# Reworking a minibinder against Staphylococcus aureus uracil-DNA glycosylase

The target, uracil-DNA glycosylase: MEWSQIFHDITTKHDFKAMHDFLEKEYSTAIVYPDRENIYQAFDLTPFENIKVVILGQDPYHGPNQAHGLAFSVQPNAKFPPSLRNMYKELADDIGCVRQTPHLQDWAREGVLLLNTVLTVRQGEANSHRDIGWETFTDEIIKAVSDYKEHVVFILWGKPAQQKIKLIDTSKHCIIKSVHPSPLSAYRGFFGSKPYSKANAYLESVGKSPINWCESEA

The starting 92-residue minibinder: MSYEEKLSPIMTIEDDGYVVFNKEFFKDIMGEDLGKADKIEEKKVYFKFKSKESKKEFKKKMKELVKDLDKDEYEEELLEAFVKYVKKYVLN

The site on the target centred on a loop bearing Pro183, Leu184 and Tyr187, with His180, Ser182 and Arg188 alongside. Around it lay a helix carrying Pro82, Arg85, Asn86 and Lys89, another carrying Lys159 and Pro160, and polar loops with Gln58, Asn127 and Arg130.

All structures and binding changes here were computational predictions, unconfirmed by measurement. Each step was built on, and compared with, the best design so far, called the template.

## Step 1

The substitutions were Asp28Asn and Tyr74Phe. Binder Asp28, in helix 2, had formed a salt bridge with target Arg85, and loop residue Tyr74 had rested against target Asn127.

Under this pair, predicted binding was better, and the variant became the template. Asn28 gave up the salt bridge but hydrogen-bonded to target Asn86 and the Pro82 backbone, while Phe74 reached target Arg130 as well as Asn127. An amide can both donate and accept hydrogen bonds, which may suit this helix, though neither substitution was tested alone.

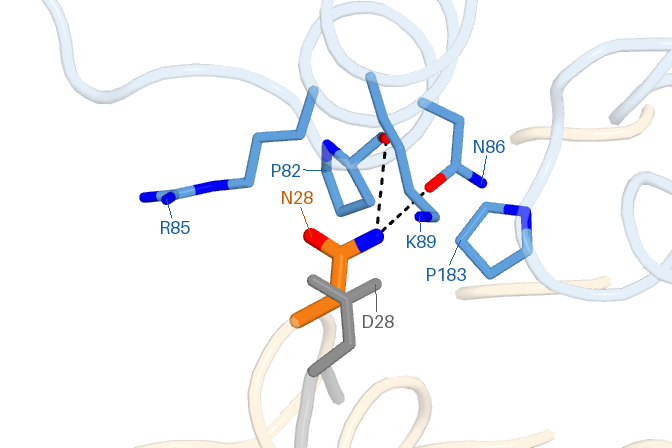
Asp28Asn beside target Pro82, Arg85 and Asn86, with the old side chain gray, the new one orange and target residues blue. These views use one predicted model apiece and draw its polar contacts as dashes; the description keeps to bonds found in a majority of the models.

## Step 2

Asp15Glu, Glu73Val and Phe74Glu all fell in binder loops. Asp15 had made no stable contact, Glu73 had grazed target Gln58 and Pro160, and Phe74 had lain against target Asn127 and Arg130.

The binder with these changes roughly matched the template in prediction and was not kept. Glu74 met target Gln58 but sat near the like-charged Asp59. A new salt bridge from binder Asp70 to target Arg188 may have offset that repulsion.

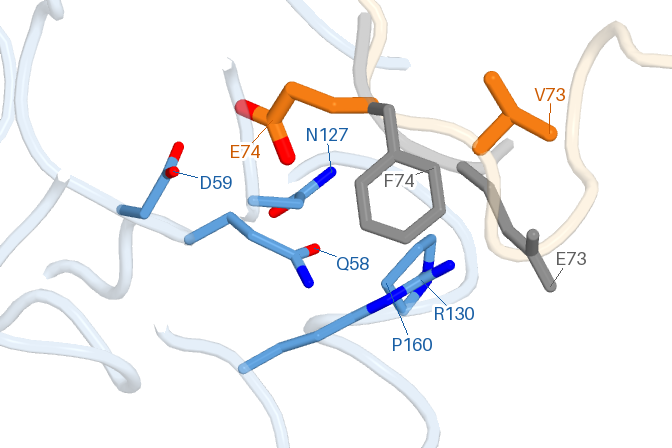
Phe74Glu and Glu73Val with target Gln58, Asp59, Asn127 and Arg130.

## Step 3

This step combined Glu24Val, Phe25Met, Glu73Asp and Glu75Leu. In binder helix 2, Glu24 had paired with target Lys89, and Phe25 had covered target Pro183 and Tyr187. Glu75, in helix 5, had hydrogen-bonded to target Gln58, Ser182 and Ser185.

Computed binding was severely impaired, and the template stood. Val24 lost the salt bridge and Leu75 the hydrogen bonds, while Asp73 leaned on target Pro160. Met25 kept the same neighbours without an aromatic ring. Lost polar contacts and poorer packing could both have contributed.

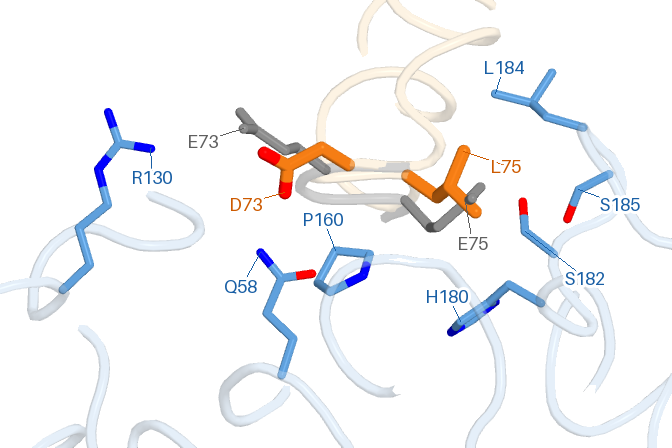
Glu75Leu and Glu73Asp with target Gln58, Pro160, His180 and Ser182.

## Step 4

Lys6Ile replaced a helix 1 lysine lying near the similarly charged target Arg188, and Glu75Pro replaced the glutamate bonded to target Ser182 and Ser185.

The variant was predicted to bind about as well and was set aside. Pro75 nestled against target Gln58 and His180, and Ile6 only brushed target Arg188. Either the serine hydrogen bonds were dispensable or relief of charge repulsion paid for them.

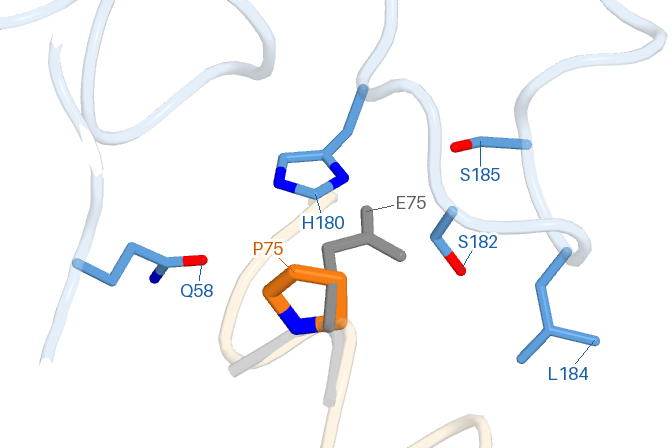
Glu75Pro with target Gln58, His180, Ser182 and Ser185.

## Step 5

Asn22Arg, in strand 2, came with the reversions Asn28Asp and Phe74Tyr. Asn22 had skimmed target Tyr187, Asn28 had bonded to target Pro82 and Asn86, and Phe74 had touched target Asn127 and Arg130.

Under these substitutions, modelled binding was essentially unaffected, so the template stayed. Asp28 again paired with target Arg85, and Arg22 lay against target Tyr187. Since the reversions alone would have restored the weaker starting design, Arg22 apparently compensated, perhaps through that packing.

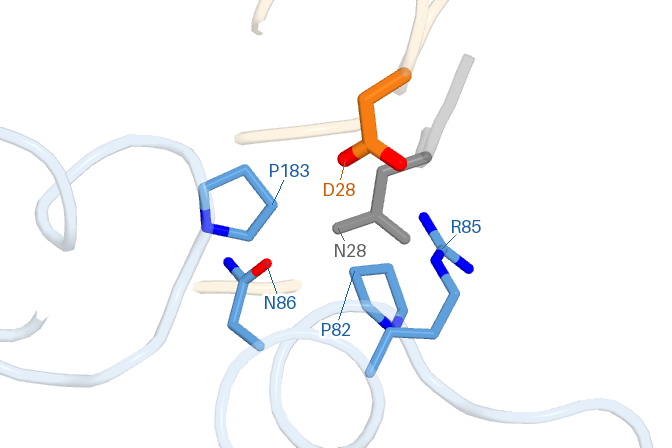
Asn28Asp with target Pro82, Arg85 and Asn86.

## Step 6

Next came Lys6Asp, Asp72Phe and Glu76Ser. Lys6 had sat near target Arg188, Asp72 in helix 4 had abutted target Lys159 and Pro160, and Glu76 in helix 5 had hydrogen-bonded to target Ser83.

This binder was predicted to underperform the template badly and was dropped. Asp6 made a backbone hydrogen bond to target Arg188, but Phe72 hardly reached target Pro160, and Ser76 lost the bond to target Ser83. Removing those acidic side chains plausibly cost more than the new contacts returned.

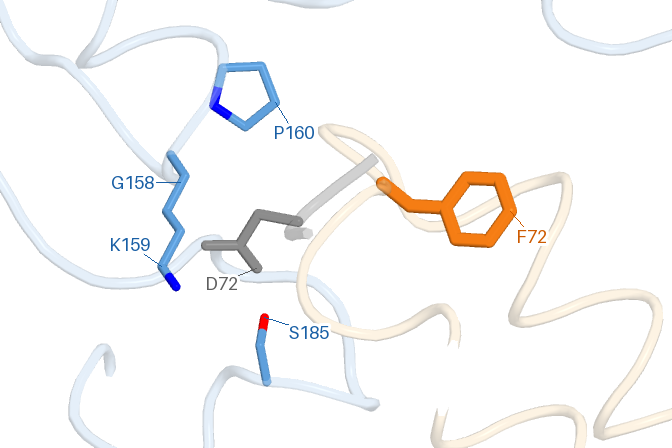
Asp72Phe with target Gly158, Lys159 and Pro160.

## Step 7

The substitutions were Asn28Asp, Glu41Asp, Phe74Tyr and Glu75Gln. Binder loop residue Glu41 had no lasting contact, whereas positions 28, 74 and 75 had partners including target Asn86, Asn127 and Ser182, respectively.

Predicted binding was preserved, leaving the template in place. Asp28 bridged to target Arg85 and Lys89, Tyr74 hydrogen-bonded to target Asn127, and Gln75 kept the bond to target Ser182. Binder Glu24 lost its salt bridge, so polar contacts seem to have been traded about evenly.

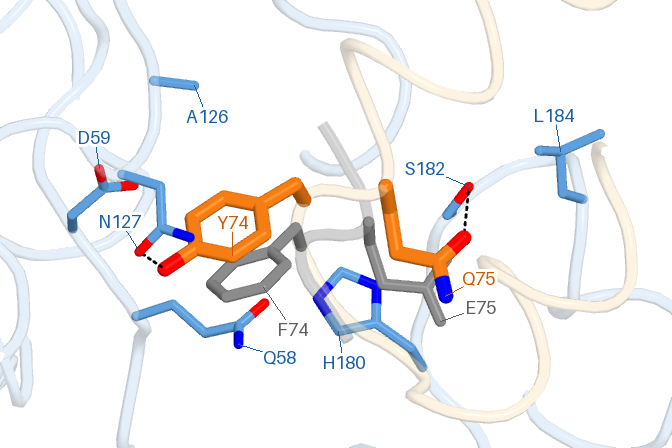
Glu75Gln and Phe74Tyr with target Gln58, Asn127, His180 and Ser182.

## Step 8

Glu24Gln and Glu75Ala altered the binder glutamates that had engaged target Lys89 and the target's Ser182 and Ser185.

The variant was expected to bind worse and was discarded. Gln24 only grazed target Tyr187. Ala75 retained target Gln58 and His180 but lost both serines. Similar losses had been tolerated separately in steps 4 and 7, so their combination, or a lack of compensating contacts, may have mattered.

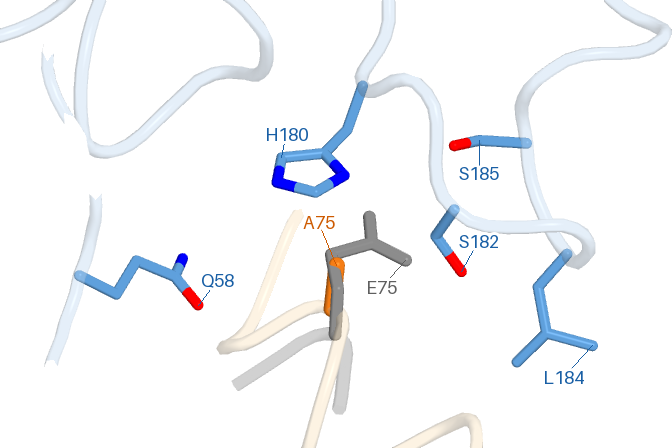
Glu75Ala with target Gln58, His180, Ser182 and Ser185.

## Step 9

Asp72Ser, Phe74Tyr, Glu75Asn and Leu79Lys ran from binder helix 4 into helix 5. Leu79 had sat against target Pro82, Pro183 and Leu184, and the others had spanned target Pro160, Asn127 and Ser182.

Under this set, computed binding was worse, and the template was retained. Ser72, Asn75 and Lys79 made only glancing contacts, while Tyr74 moved onto target His180 and Ser182. A charge on the hydrophobic patch probably helped unsettle the interface, where binder Ile10 and Ile29 also lost packing.

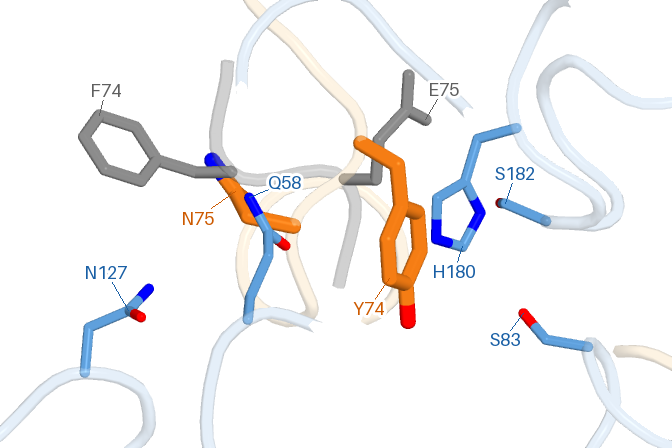
Phe74Tyr and Glu75Asn, with the old binder overlaid on the new pose, near target Gln58, Asn127, His180 and Ser182.

## Step 10

This step introduced Pro9Leu, Asn28Gln, Asp72His and Phe74Gln. Binder loop residue Pro9 had brushed target Tyr187 and Arg188. Asn28 had bonded to target Pro82 and Asn86, Asp72 had adjoined target Lys159 and Pro160, and Phe74 had met target Asn127 and Arg130.

The resulting binder fell short of the template in prediction and was not kept. Leu9 packed more fully, but Gln28 lost the bond to target Pro82, and His72 and Gln74 turned to target Asn127 and Asp59, respectively. The longer amide may have fitted less well, though its share could not be separated.

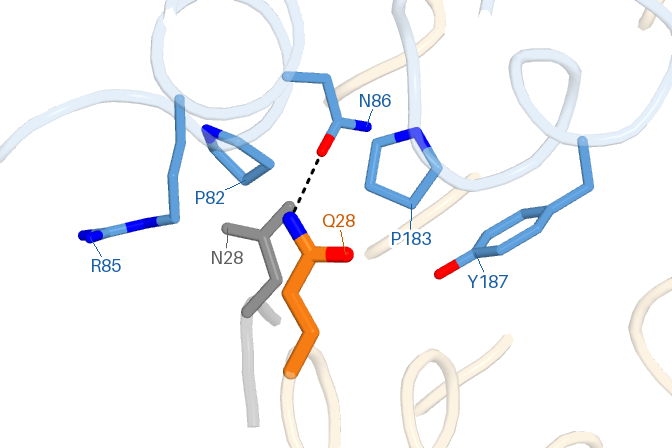
Asn28Gln with target Pro82, Asn86 and Pro183.

## Step 11

Asn28Asp, Ile29Val, Glu32Asp and Phe74Ser were made together. Next to binder Asn28, Ile29 had touched target Pro82 and Pro183, while Glu32 in helix 3 had paired with target Lys79.

Modelled binding was about preserved, and the template remained. Asp28 bridged to target Arg85, Val29 kept only target Pro183, Asp32 disengaged and Ser74 made faint contacts. A salt bridge from binder Asp70 to target Lys159 may have helped compensate; a ring at position 74 appeared inessential.

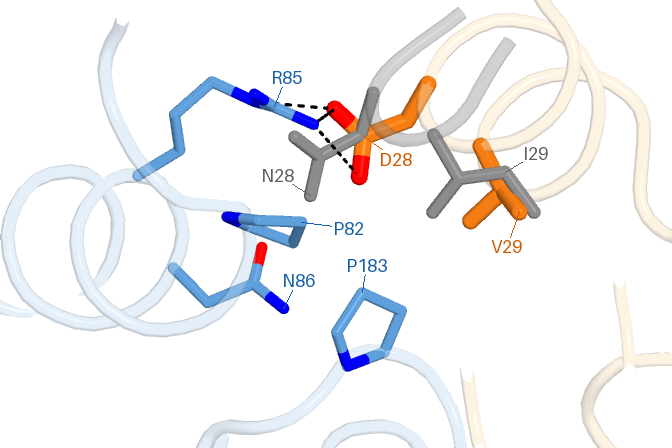
Asn28Asp and Ile29Val with target Pro82, Arg85 and Pro183.

## Step 12

The substitutions were Asn22Leu, Glu73Asn and Glu75Met. Asn22 had lightly touched target Tyr187, Glu73 had grazed target Gln58 and Pro160, and Glu75 had bonded to target Gln58, Ser182 and Ser185.

The variant was predicted to bind slightly better and became the template. Leu22 settled against target Tyr187, Met75 lay along target His180, Ser182 and Leu184, and Asn73 remained peripheral. Added nonpolar contact may have just outweighed the lost hydrogen bonds.

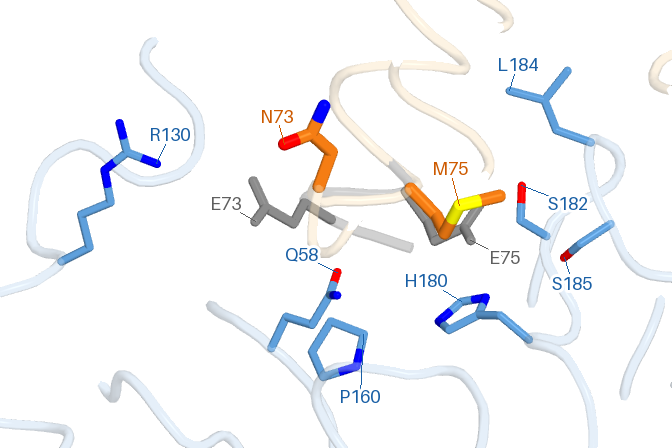
Glu75Met and Glu73Asn with target Gln58, His180, Ser182 and Leu184.

## Step 13

Next were Lys6Trp, Phe25Ile, Asn28Trp and Phe74Tyr. Lys6 had made a backbone hydrogen bond to target Arg188, and Phe74 had touched target Gln58 and Asn127. Phe25 had covered target Pro183 and Tyr187, with Asn28 bonded to target Pro82 and Asn86.

Under these changes, predicted binding was far worse, and none was retained. Trp6 gained packing, but Trp28 made neither hydrogen bond, and binder Leu79 slipped off target Pro183. Ile25 kept its neighbours, yet, as in step 3, losing the ring accompanied a large decline, suggesting that shape mattered there.

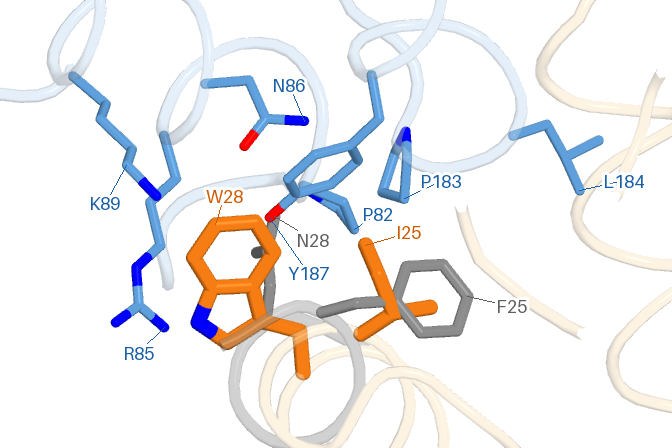
Asn28Trp and Phe25Ile with target Arg85, Asn86, Pro183 and Tyr187.

## Step 14

Ile10Val was combined with Asn28Asp and Lys56Glu. Binder loop residue Ile10 had contacted target Leu184 and Tyr187, Asn28 had held its usual hydrogen bonds, and Lys56 in helix 4 had no stable partner.

Computed binding was impaired, so the template stood. Val10 no longer reached target Leu184, Asp28 paired with target Arg85, and Glu56 stayed unengaged. Because Asp28 had been tolerated in other combinations, the shorter valine was a reasonable suspect, though not an isolated one.

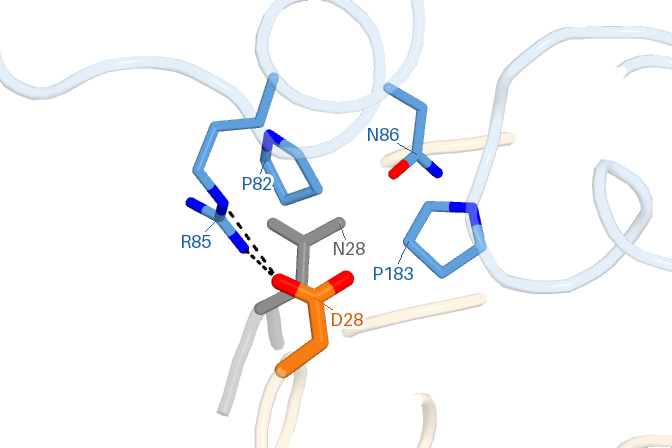
Asn28Asp with target Pro82, Arg85, Asn86 and Pro183.

## Step 15

This step paired Asp70Gln with Leu79Ile. Asp70, in binder helix 4, had made a backbone hydrogen bond to target Lys159, and Leu79 had spanned target Pro82, Pro183 and Leu184.

The binder with both was predicted to underperform the template and was dropped. Gln70 kept the backbone bond, whereas Ile79 touched only target Leu184. Branching closer to the backbone probably cost it the prolines, although the lost charge at position 70 could also have counted.

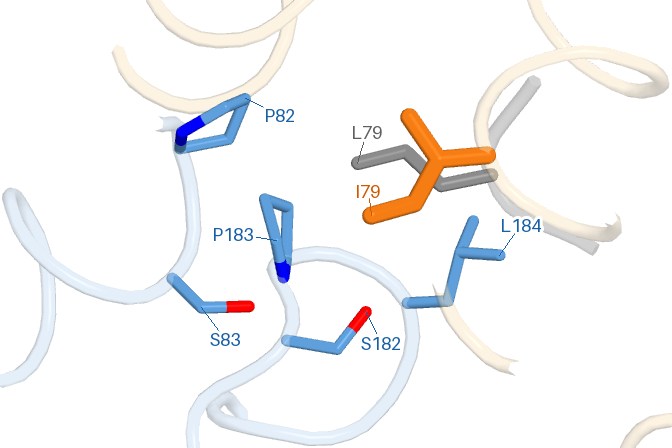
Leu79Ile with target Pro82, Pro183 and Leu184.

## Step 16

The substitutions were Thr12Lys in strand 1, Glu24Asp in helix 2, Asp33Asn in helix 3 and Asp38Asn in strand 3. In this template Glu24 had only skimmed target Tyr187, and the others had no persistent contacts.

Predicted binding was slightly improved, and all four entered the template. Asp24 formed a salt bridge with target Lys89, the most direct explanation. The other three stayed off the interface but made the binder less negative, an effect the contacts could not assess.

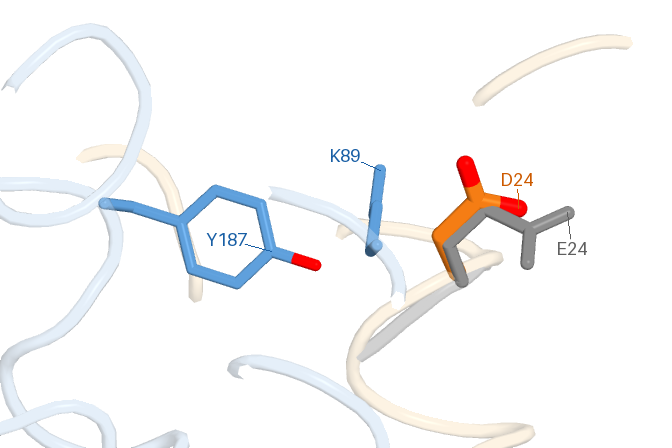
Glu24Asp with target Lys89 and Tyr187.

## Step 17

Asn28Asp, Asn73Glu, Phe74Tyr and Met75Glu each restored a starting residue. Asn28 had hydrogen-bonded to target Pro82, Arg85 and Asn86, Asn73 and Met75 had made backbone bonds to target Gln58, and Phe74 had rested on target Asn127 and Arg130.

The variant was predicted to bind worse and was not adopted. Asp28 and Glu73 formed salt bridges with target Arg85 and Arg130, respectively, but binder Asp24, Glu76 and Glu77 lost their links to target Lys89, Ser83 and Asn127. The new charge pairs apparently did not replace the network they displaced.

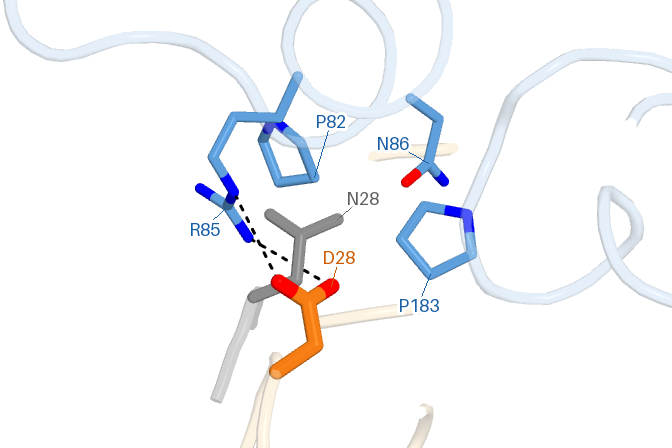
Asn28Asp beside target Pro82, Arg85 and Asn86.

## What the predictions favored

The best design came from step 16: MSYEEKLSPIMKIEDDGYVVFLKDFFKNIMGENLGKANKIEEKKVYFKFKSKESKKEFKKKMKELVKDLDKDNFMEELLEAFVKYVKKYVLN

It carried Thr12Lys, Asn22Leu, Glu24Asp, Asp28Asn, Asp33Asn, Asp38Asn, Glu73Asn, Tyr74Phe and Glu75Met. It was predicted to bind far better than the start, through a confidently modelled interface.

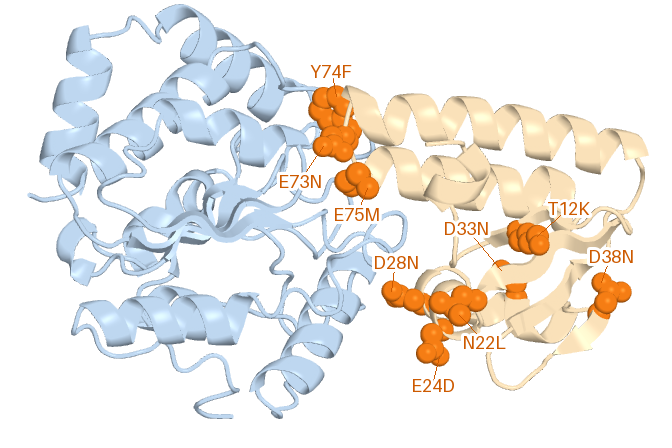
The final complex, with the target pale blue, the binder pale orange and side chains that differ from the start as orange spheres.

The predictions favored a fitted hydrophobic cover over target Pro82, Pro183, Leu184 and Tyr187, supplied by binder Ile10, Leu22, Phe25, Ile29, Leu69, Leu79 and Phe82. Around it they favored a short amide at binder position 28 for target Asn86 and the Pro82 backbone, an acid at 24 for target Lys89, and glutamate at 76 for target Ser83. Binder positions 73 to 75 were more forgiving, with asparagine, phenylalanine and methionine in the best combination.

Because substitutions always came in groups, the cautions remain inferences. The predictions disfavored designs that removed the ring at binder position 25, shortened Ile10, enlarged residue 28, replaced Asp72, or put a charged or beta-branched side chain at 79. They favored keeping the shape of the hydrophobic cover and tuning the polar contacts at its edge.